# An antibody Fv against a Lokiarchaeota PCI domain-containing protein

The starting design was an antibody Fv whose heavy and light loops sat across a mostly helical face of a PCI domain-containing protein from Candidatus Lokiarchaeota. Every structure and binding effect here was computed, and none was measured.

The target sequence: MDTNDFVKDLNDAQELMRNEKYQAALVILGRLKEADKVGDFDYNLTHKLYQLISNSQSLYNQQKVLRAIKIISQEQKSISFLDLKEFVKKKEKVEIDMQILRREVEILILRSLIECKIEGNKIVF

The starting design, numbered sequentially along each chain: VH: QVQLQQSGPRLVRPSQTLSLTCAISGDSITSRGIEWSWIRQSPSRGLEWLGRTTWYSEWYNKYAVSVESRITVNPDTSRNQFTLQLNSVTPEDTALYYCARNLDDGFSGPALFYWGQGTLVTVSS VL: QSALTQPASVSGSPGQSITISCTGTSSGGVSMNYVHWYQQHPDKAPKVLLYEVSKRPSGVSSRFSGSKSGNTASLTISGLQAEDQADYHCQSLESNKRTVFGGGTKLTVL

Co-folded model of the target and the binder:
């Protein structure tokens, strides 16, 4: 893989991200991560790759968590982070580390996509 | 303001492991895209970059070829610090050791804007 | 042997201008777009003077300037002052994003 192919794939992943297709973007970015291990690409391209991986993963997690919370909030007044993790794992087939899960919920609140409070180890609707 | 405070032993016996700690204040070790580095300085070799660790959504490490078989840079998120471990030291590892951090834009290259106070480590019987 | 070559020493008189070179080997894969310069006084940690060839951080005197041509980056210090007496180091990237420093240049102000 040469530099032009690397840049083209980065651009393709960014376009998928603009269309909220984060899992498809992560497939491309995963190939680029492997290519970066054996290639000698420009420093800025490597760091852009890492930034896009991080952004895509976080936004993918947020999509899954948001769907789960919308279901849960209709049936319950609160849920623990542990139970939320298990619900997302069952319902959305995604396992999110507890520290990352808390961060994703905090971001969803800051984005005003959910209306809830974090109280200790649980979320109150 | 960001400050880097170093600690660790100043005398290490040959064949043992050199271990140094860099404690961070005024910033988080998980600040995204920040490069946390170790450098050493000796009269015969001048400044010598040893390695770095970088957080995006996981840790990315890079080490100098001269030490890559013996070096580990370990982040510790709970203590907001990172350590240098250099195995099987010889008198050639006697040097003034620095920890350092780049600027926080992630794309300015690895310019090292913040430096610890330095730790002179002697490797001797 | 460093992939970046600096002169071992340079001298000048107060008020003069001097230039310190930093040359990458043609076969070394060193990126001259990411050359950084550090000033180091005795018993102190290095301090960034310039980054990315010519960018000057806030608080660094405009007497310090940088340029590059081909595989050589240059640090120019105009209007030399006694406090400019220090070691000067260049830094860049090798292939596979490893960092490399030049051997350092001792500046003596006469």
């Amino acid at each position: 893989m040469d530099t032009n192919d690397f840049v083209k794939d980065l651009n393709d992943a960014q376009e998928l991200m603009r269309n909220e297709k984060y899992q498809a973007a992560l497939v491309i970015l995963g190939r680029l991560k492997e290519a970066d291990k054996v290639g000698d690409f420009d420093y800025n391209l490597t760091h852009k790759l890492y930034q896009l991986i991080s952004n895509s993963q976080s936004l993918y997690n947020q999509q899954k968590v948001l769907r789960a919370i919308k279901i849960i909030s209709q049936e319950q007044k609160s849920i623990s982070f542990l139970d939320l993790k298990e619900f997302v794992k069952k319902k959305e087939k995604v396992e999110i580390d507890m520290q990352i899960l808390r961060r994703e919920v905090e971001i969803l609140i800051l984005r005003s996509l959910i209306e809830c409070k974090i109280e200790g180890n649980k979320i109150v609707f | 303001q960001v400050q880097l405070q170093q600690s660790g032993p100043r005398l290490v016996r040959p064949s043992q492991t050199l271990s140094l700690t860099c404690a961070i204040s005024g910033d988080s070790i998980t600040s995204r895209g920040i490069e946390w580095s170790w450098i050493r300085q000796s009269p015969s070799r001048g400044l010598e970059w040893l390695g770095r660790t970088t957080w995006y959504s996981e840790w990315y490490n890079k080490y100098a070829v001269s030490v890559e078989s013996r070096i580990t840079v370990n982040p510790d998120t709970s203590r907001n610090q990172f350590t240098l471990q250099l195995n099987s030291v010889t008198p050639e590892d006697t040097a003034l050791y620095y920890c350092a951090r780049n600027l926080d834009d992630g794309f300015s290259g690895p310019a090292l804007f913040y430096w610890g106070q330095g730790t002179l480590v002697t490797v001797s019987s | 042997q460093s992939a970046l070559t600096q002169p071992a020493s340079v001298s000048g008189s107060p008020g003069q201008s001097i230039t310190i070179s930093c040359t990458g080997t043609s076969s070394g894969g060193v990126s001259m777009n990411y050359v950084h310069w550090y000033q180091q006084h005795p018993d102190k940690a290095p301090k960034v003077l310039l980054y990315e060839v010519s960018k000057r951080p806030s608080g660094v005197s405009s007497r310090f300037s940088g340029s590059k041509s081909g595989n050589t980056a240059s640090l120019t210090i105009s209007g030399l002052q006694a406090e400019d007496q220090a070691d000067y180091h260049c830094q860049s990237l090798e292939s596979n994003k490893r960092t490399v420093f030049g051997g350092g240049t001792k500046l003596t102000v006469l």

On the heavy side, Glu35 hydrogen-bonded to the target's Tyr43 and His47, while CDR-H2 lay against its Tyr50, Gln51 and Ser54 and reached over to its Lys33. On the light side, Tyr34, Leu93 and Lys97 gathered around the target's Tyr43. Each mutant was compared with its parent sequence, meaning the best design up to that point.

## Light CDR-L1 and the heavy CDR-H1 edge

The first mutant had asparagine in place of light Tyr34. This CDR-L1 tyrosine hydrogen-bonded to the target's Asp42 and Asn44 and rested against both, as well as Tyr43 between them. The mutant was predicted to bind far less avidly than the parent sequence. No reliable bound structure emerged, but asparagine was probably too short to cover that stretch.

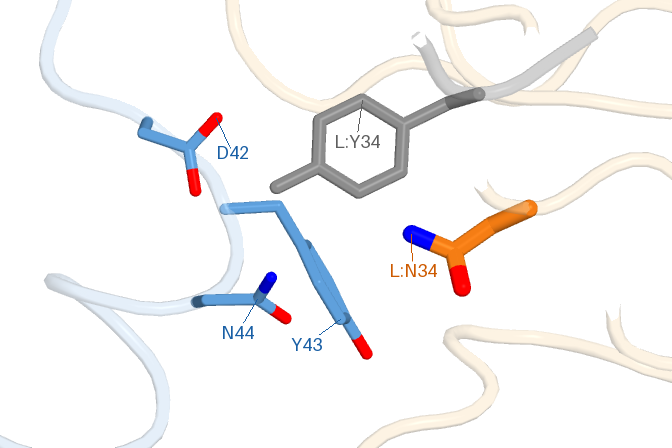
Asparagine in place of light Tyr34, with the old side chain gray, the new one orange, and target Asp42, Tyr43 and Asn44 blue. These views use one predicted model apiece and draw its polar contacts as dashes; only those that persist from model to model count as bonds in the text.

Next came histidine in place of heavy Arg32, tyrosine in place of heavy Glu58 and histidine in place of light Ser95. The arginine had hydrogen-bonded to target Asn55, the glutamate had formed a salt bridge with target Lys33, and the serine had grazed target Asp40. Once these mutations were made, the binder was expected to grip much more loosely. It could not be placed with confidence. Losing the salt bridge may have hurt, though no mutation could be singled out.

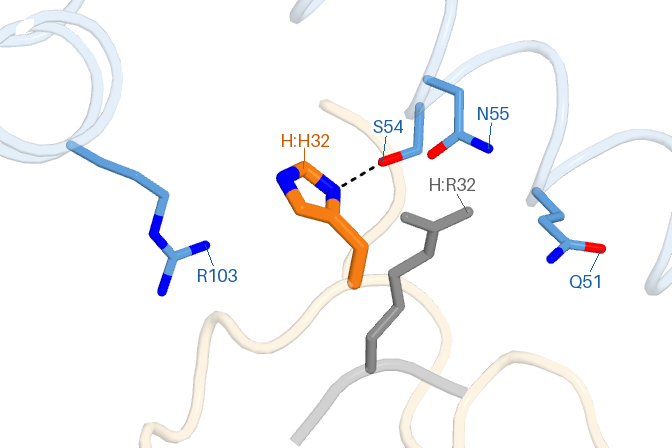
Histidine in place of heavy Arg32, near target Gln51, Ser54, Asn55 and Arg103.

Another mutant put glutamate in place of heavy Arg32, the CDR-H1 partner of target Asn55. With this mutation the binder was predicted to grip better, and it became the parent sequence. The glutamate hydrogen-bonded to target Ser54, and heavy Ser57 gained a bond to that same serine. A negative charge may also have suited the neighborhood of target Arg103.

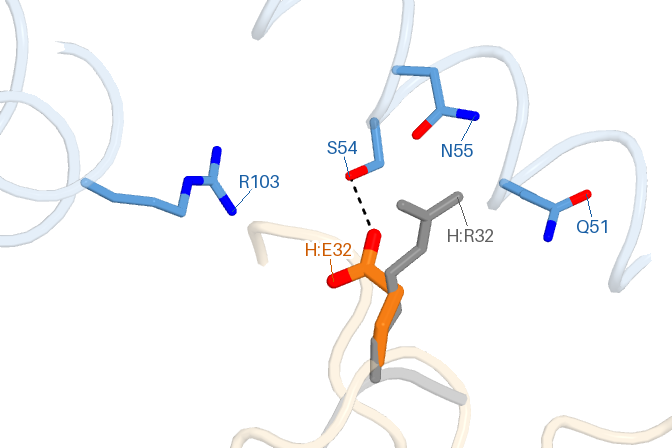
Glutamate in place of heavy Arg32, near target Gln51, Ser54, Asn55 and Arg103.

Back in CDR-L1, glutamine went in place of light Tyr34, whose ring lay along target Asp42, Tyr43 and Asn44. The prediction marked this mutant as sharply affinity-lowering and offered no dependable pose. A longer amide seemed no better than asparagine at standing in for a broad aromatic surface.

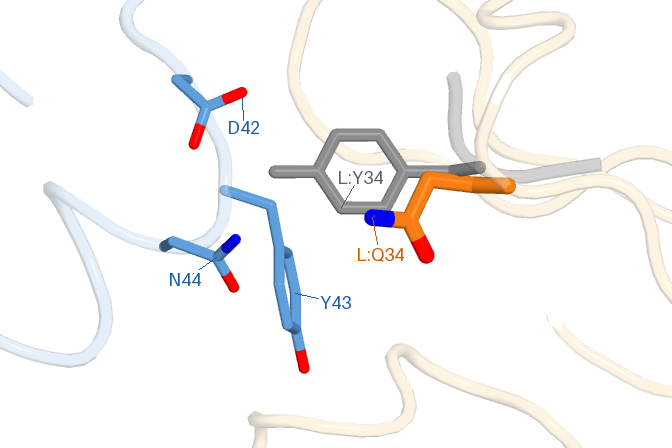
Glutamine in place of light Tyr34, beside target Asp42, Tyr43 and Asn44.

## Heavy CDR-H2 and light CDR-L3

One combination had histidine in place of heavy Tyr56, isoleucine in place of heavy Ser57 and glycine in place of light Ser95. The tyrosine had hydrogen-bonded to the target's His47 and leaned on its His47, Tyr50, Gln51 and Ser54. The heavy serine had bonded to target Ser54 and Arg103, and the light one had brushed target Asp40. All told, the mutant was computed to bind far more weakly. Its placement was uncertain, and the loss of either heavy-chain hydroxyl could have contributed.

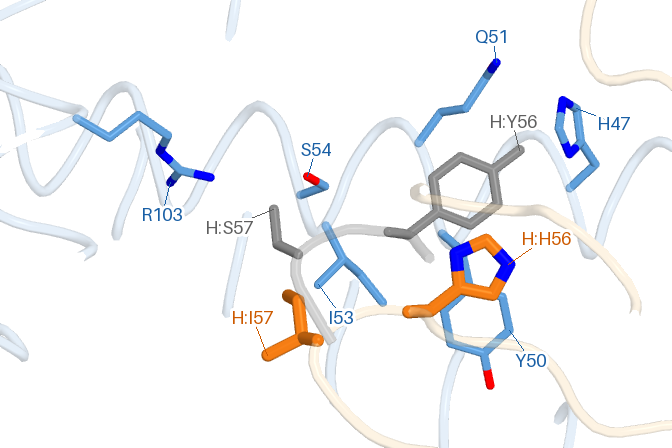
Histidine in place of heavy Tyr56 and isoleucine in place of heavy Ser57, near target His47, Tyr50, Ser54 and Arg103.

Another had lysine in place of heavy Ser57, tryptophan in place of heavy Pro110 and tryptophan in place of light Lys97. The serine had bonded to target Ser54 and Arg103, and the proline had rested on target Tyr43. Light Lys97 had formed a salt bridge with the target's Asp36, bonded to its Thr46 and lain against its Tyr43. The short version was that binding was likely much worse. No trustworthy pose was found, leaving crowding and lost polar contacts as plausible causes.

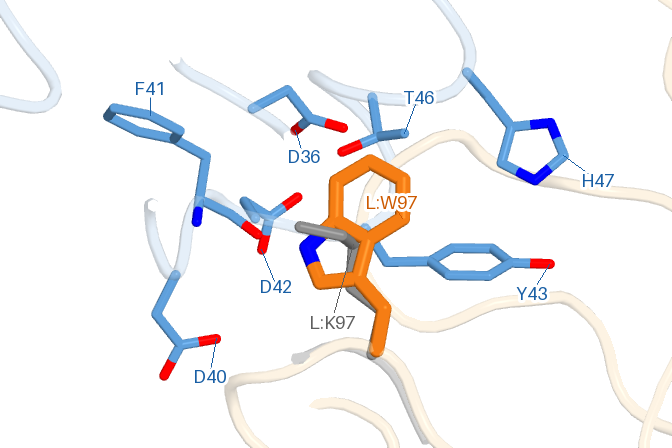
Tryptophan in place of light Lys97, laid onto the earlier design's pose near target Asp36, Phe41, Tyr43 and Thr46.

Histidine in place of heavy Tyr56 was then tried alone, changing the ring that bonded to target His47 and covered the helix beside it. This mutant was expected to bind far less avidly than the parent sequence. It had no convincing bound structure, and the smaller, more polar ring probably could not match tyrosine's reach or packing. This mutation was therefore enough to account for the drop in its earlier combination, though its companions there were not cleared.

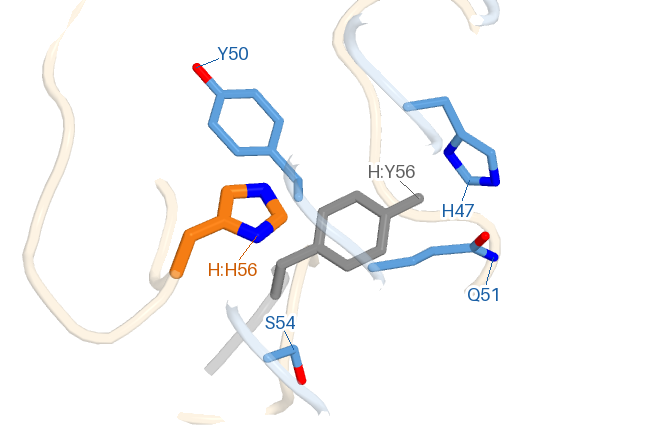
Histidine in place of heavy Tyr56, beside target His47, Tyr50, Gln51 and Ser54.

## Heavy CDR-H3 and neighboring CDR-H2

In CDR-H3, alanine went in place of heavy Phe113, which had no steady contact with the target. Once this mutation was made, the binder was predicted to grip more tightly, and it became the parent sequence. Alanine made no steady contact either, so the contacts did not explain the gain. Removing the ring may have changed how the loop settled.

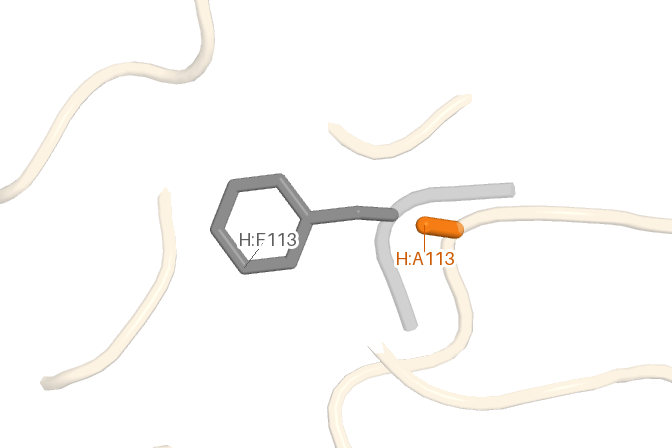
Alanine in place of heavy Phe113, with no target residue close enough to be drawn.

In the same loop, asparagine in place of heavy Phe107 removed a ring that lay against target Asn44 and His47. With this mutation the modelled grip was about the same, and the parent sequence was kept. Asparagine only skimmed target Asn44, suggesting that the ring's packing had added little overall.

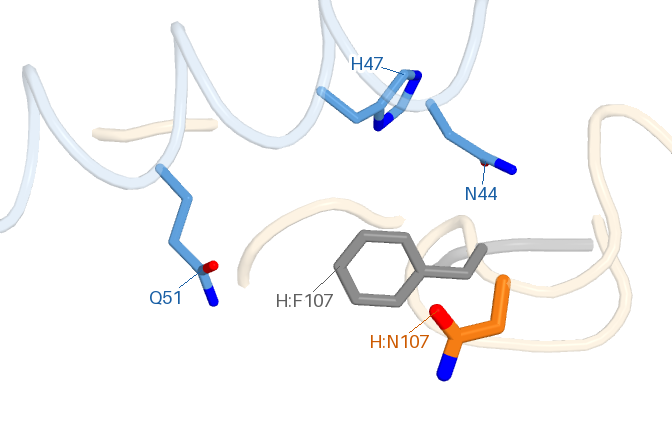
Asparagine in place of heavy Phe107, near target Asn44, His47 and Gln51.

Lysine in place of heavy Ser57 followed on its own, replacing the hydrogen-bond partner of target Ser54 and Arg103. This mutant was classed as strongly affinity-lowering in the prediction. No pose was reliable, but a long, positive side chain probably fitted poorly in a close space beside an arginine.

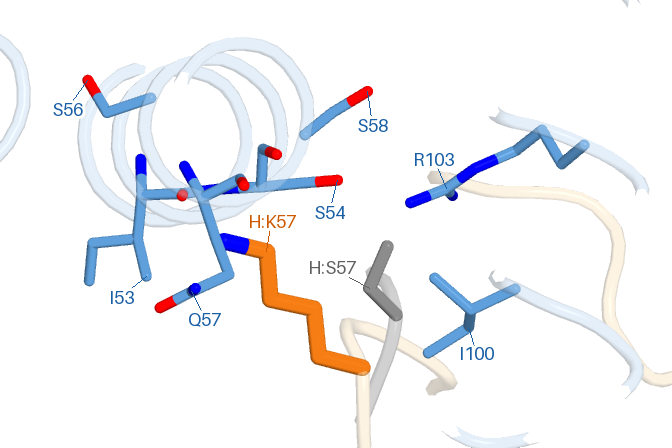
Lysine in place of heavy Ser57, laid onto the earlier design's pose near target Ile53, Ser54, Ile100 and Arg103.

Leucine in place of heavy Phe107 again altered the residue lying on target Asn44 and His47. All told, this mutant was predicted to bind about as strongly as the parent sequence, which stayed as it was. Leucine made only glancing contact with target Asn44. With polar and greasy replacements faring alike, the position appeared tolerant.

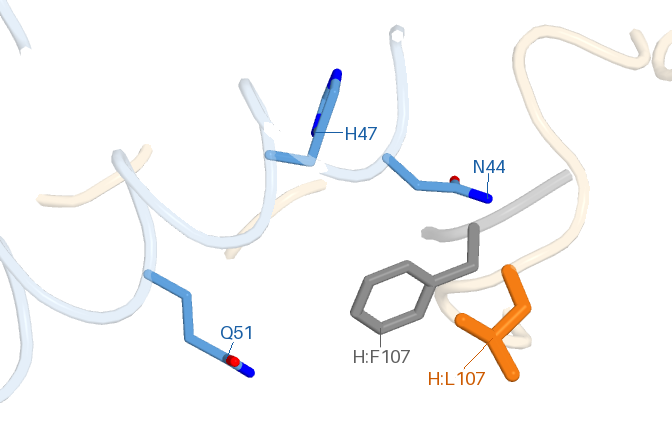
Leucine in place of heavy Phe107, near target Asn44, His47 and Gln51.

A CDR-H3 combination put histidine in place of heavy Gly106, asparagine in place of heavy Phe107 and glycine in place of heavy Pro110. The original glycine had brushed target Tyr43 and His47, the phenylalanine had covered target Asn44 and His47, and the proline had rested on target Tyr43. In short, better binding was predicted, and this mutant became the parent sequence.

The backbone of heavy Gly110 now hydrogen-bonded to target Tyr43. The histidine lightly touched target Tyr43, His47 and Gln51, and the asparagine grazed target Asn44. Trading proline for glycine may have freed the backbone to make that bond, but the credit belonged to the set. Only the asparagine had been tried alone, with little effect.

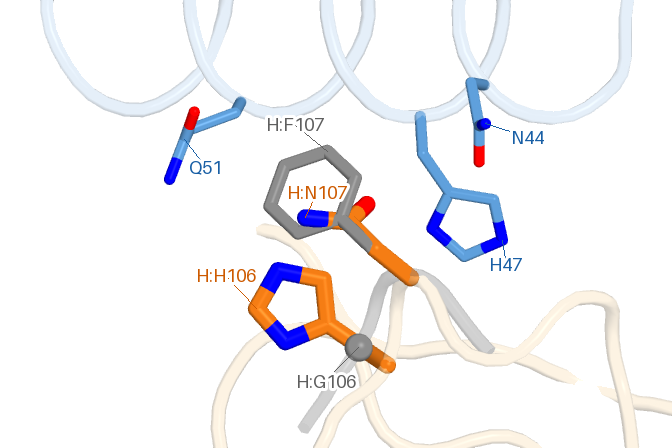
Asparagine in place of heavy Phe107 and histidine in place of heavy Gly106, near target Asn44, His47 and Gln51.

## Around the target's His47 and Tyr43

Serine went in place of heavy Tyr56, which in this parent sequence bonded to the target's His47 and lay across its His47, Tyr50 and Gln51. The mutant was expected to bind far less avidly. Its pose was unresolved, but a hydroxyl on so short a side chain presumably could neither reach the histidine nor replace the ring.

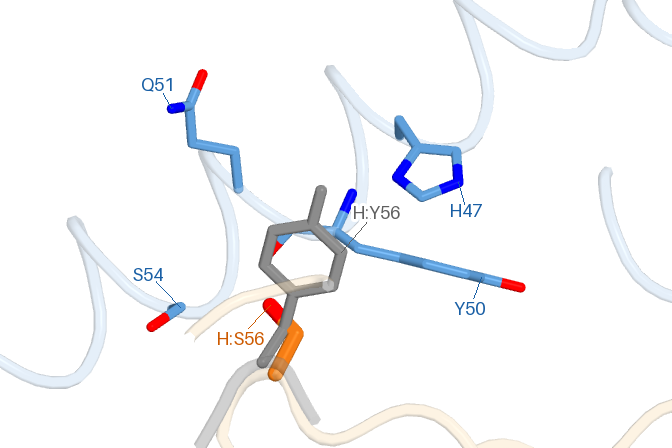
Serine in place of heavy Tyr56, laid onto the earlier design's pose near target His47, Tyr50, Gln51 and Ser54.

Phenylalanine in place of heavy Tyr56 kept the ring and removed the hydroxyl that bonded to target His47. Once this mutation was made, the binder was predicted to grip more loosely than the parent sequence. The ring still covered target His47, Tyr50 and Gln51, and heavy Glu32 gained a hydrogen bond to target Gln51. That apparently did not make up for the lost bond, although the retained packing probably explained why the drop was milder than with serine or histidine.

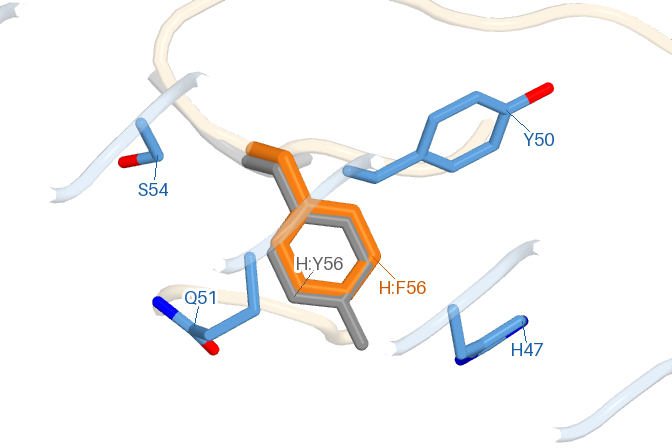
Phenylalanine in place of heavy Tyr56, beside target His47, Tyr50, Gln51 and Ser54.

The next mutant had threonine in place of heavy Gly33, glutamine in place of heavy Tyr56 and valine in place of heavy Gly109. The glycines had grazed target His47 and Tyr43, respectively, while the tyrosine had supplied its hydrogen bond and packing around target His47. With these mutations the computed grip was far worse. No pose could be trusted. Losing the tyrosine was a likely contributor, though added bulk at either glycine may also have mattered.

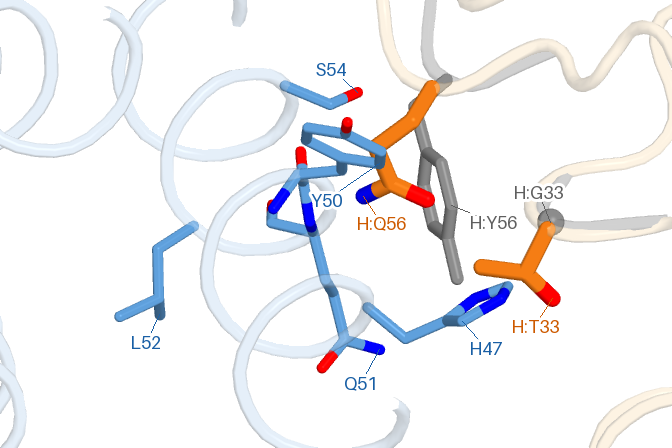
Glutamine in place of heavy Tyr56 and threonine in place of heavy Gly33, laid onto the earlier design's pose near target His47, Tyr50 and Gln51.

Tryptophan then went in place of heavy Gly109, which had only just reached target Tyr43. The prediction labelled this mutant as strongly affinity-lowering. The new ring pressed against the target's Tyr43, Asn44 and His47 and hydrogen-bonded to its Asn44, while heavy Arg52 gained a bond to target Tyr43. However, heavy Gly110 lost its backbone bond to target Tyr43, and light Tyr34 lost its packing against target Asn44. The large side chain seemed to displace contacts worth more than those it added.

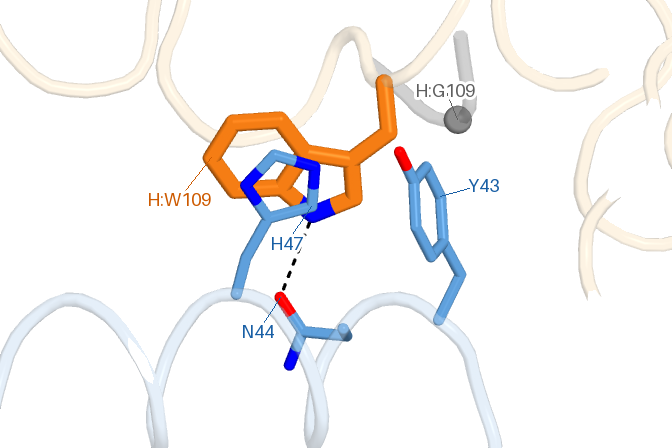
Tryptophan in place of heavy Gly109, beside target Tyr43, Asn44 and His47.

Asparagine in place of light Tyr34 was also tried on this parent sequence, where the tyrosine still bonded to target Asp42 and Asn44 and lay against target Tyr43. All told, the mutant was predicted to bind more weakly. Asparagine kept only a faint contact with target Asp42, supporting the idea that it was too short. The penalty was smaller than in the starting design, perhaps because the altered heavy chain held the complex together better.

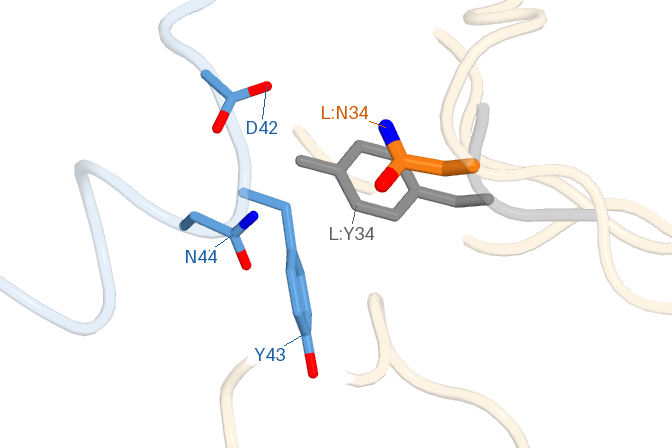
Asparagine in place of light Tyr34, beside target Asp42, Tyr43 and Asn44.

## The whole interface

The best design overall was this one: VH: QVQLQQSGPRLVRPSQTLSLTCAISGDSITSEGIEWSWIRQSPSRGLEWLGRTTWYSEWYNKYAVSVESRITVNPDTSRNQFTLQLNSVTPEDTALYYCARNLDDHNSGGALAYWGQGTLVTVSS VL: QSALTQPASVSGSPGQSITISCTGTSSGGVSMNYVHWYQQHPDKAPKVLLYEVSKRPSGVSSRFSGSKSGNTASLTISGLQAEDQADYHCQSLESNKRTVFGGGTKLTVL

Its heavy chain carried glutamate in place of Arg32, histidine in place of Gly106, asparagine in place of Phe107, glycine in place of Pro110 and alanine in place of Phe113. The light chain was unchanged. It was predicted to bind far better than the starting design, and its interface was modelled with confidence.

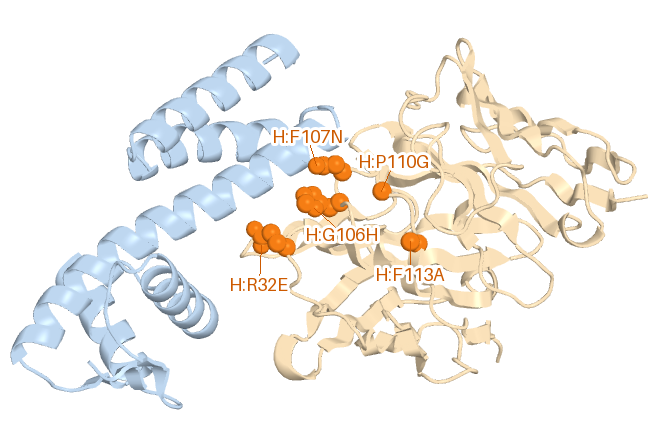
The whole final complex, with the target pale blue, the binder pale orange and the side chains that differ from the start as orange spheres.

Above all, the predictions favored tyrosines at light 34, across target Asp42 to Asn44, and at heavy 56, across target His47, Tyr50 and Gln51. At heavy 56, both ring and hydroxyl appeared to count. Near target Ser54 and Arg103, they favored glutamate over arginine at heavy 32 and a small serine over lysine at heavy 57.

Heavy Glu35 bonded to target Tyr43 and His47, while heavy Glu58 and light Lys97 paired with target Lys33 and Asp36, respectively. Heavy Tyr60 and light Leu93 added packing. These looked worth keeping, although none was varied alone.

In heavy CDR-H3, the predictions favored alanine at 113, glycine at 109, and glycine at 110 in combination with His106 and Asn107, with position 107 itself fairly permissive. They argued against shrinking either key tyrosine, bringing positive charge near target Arg103, or crowding the loop beside target Tyr43.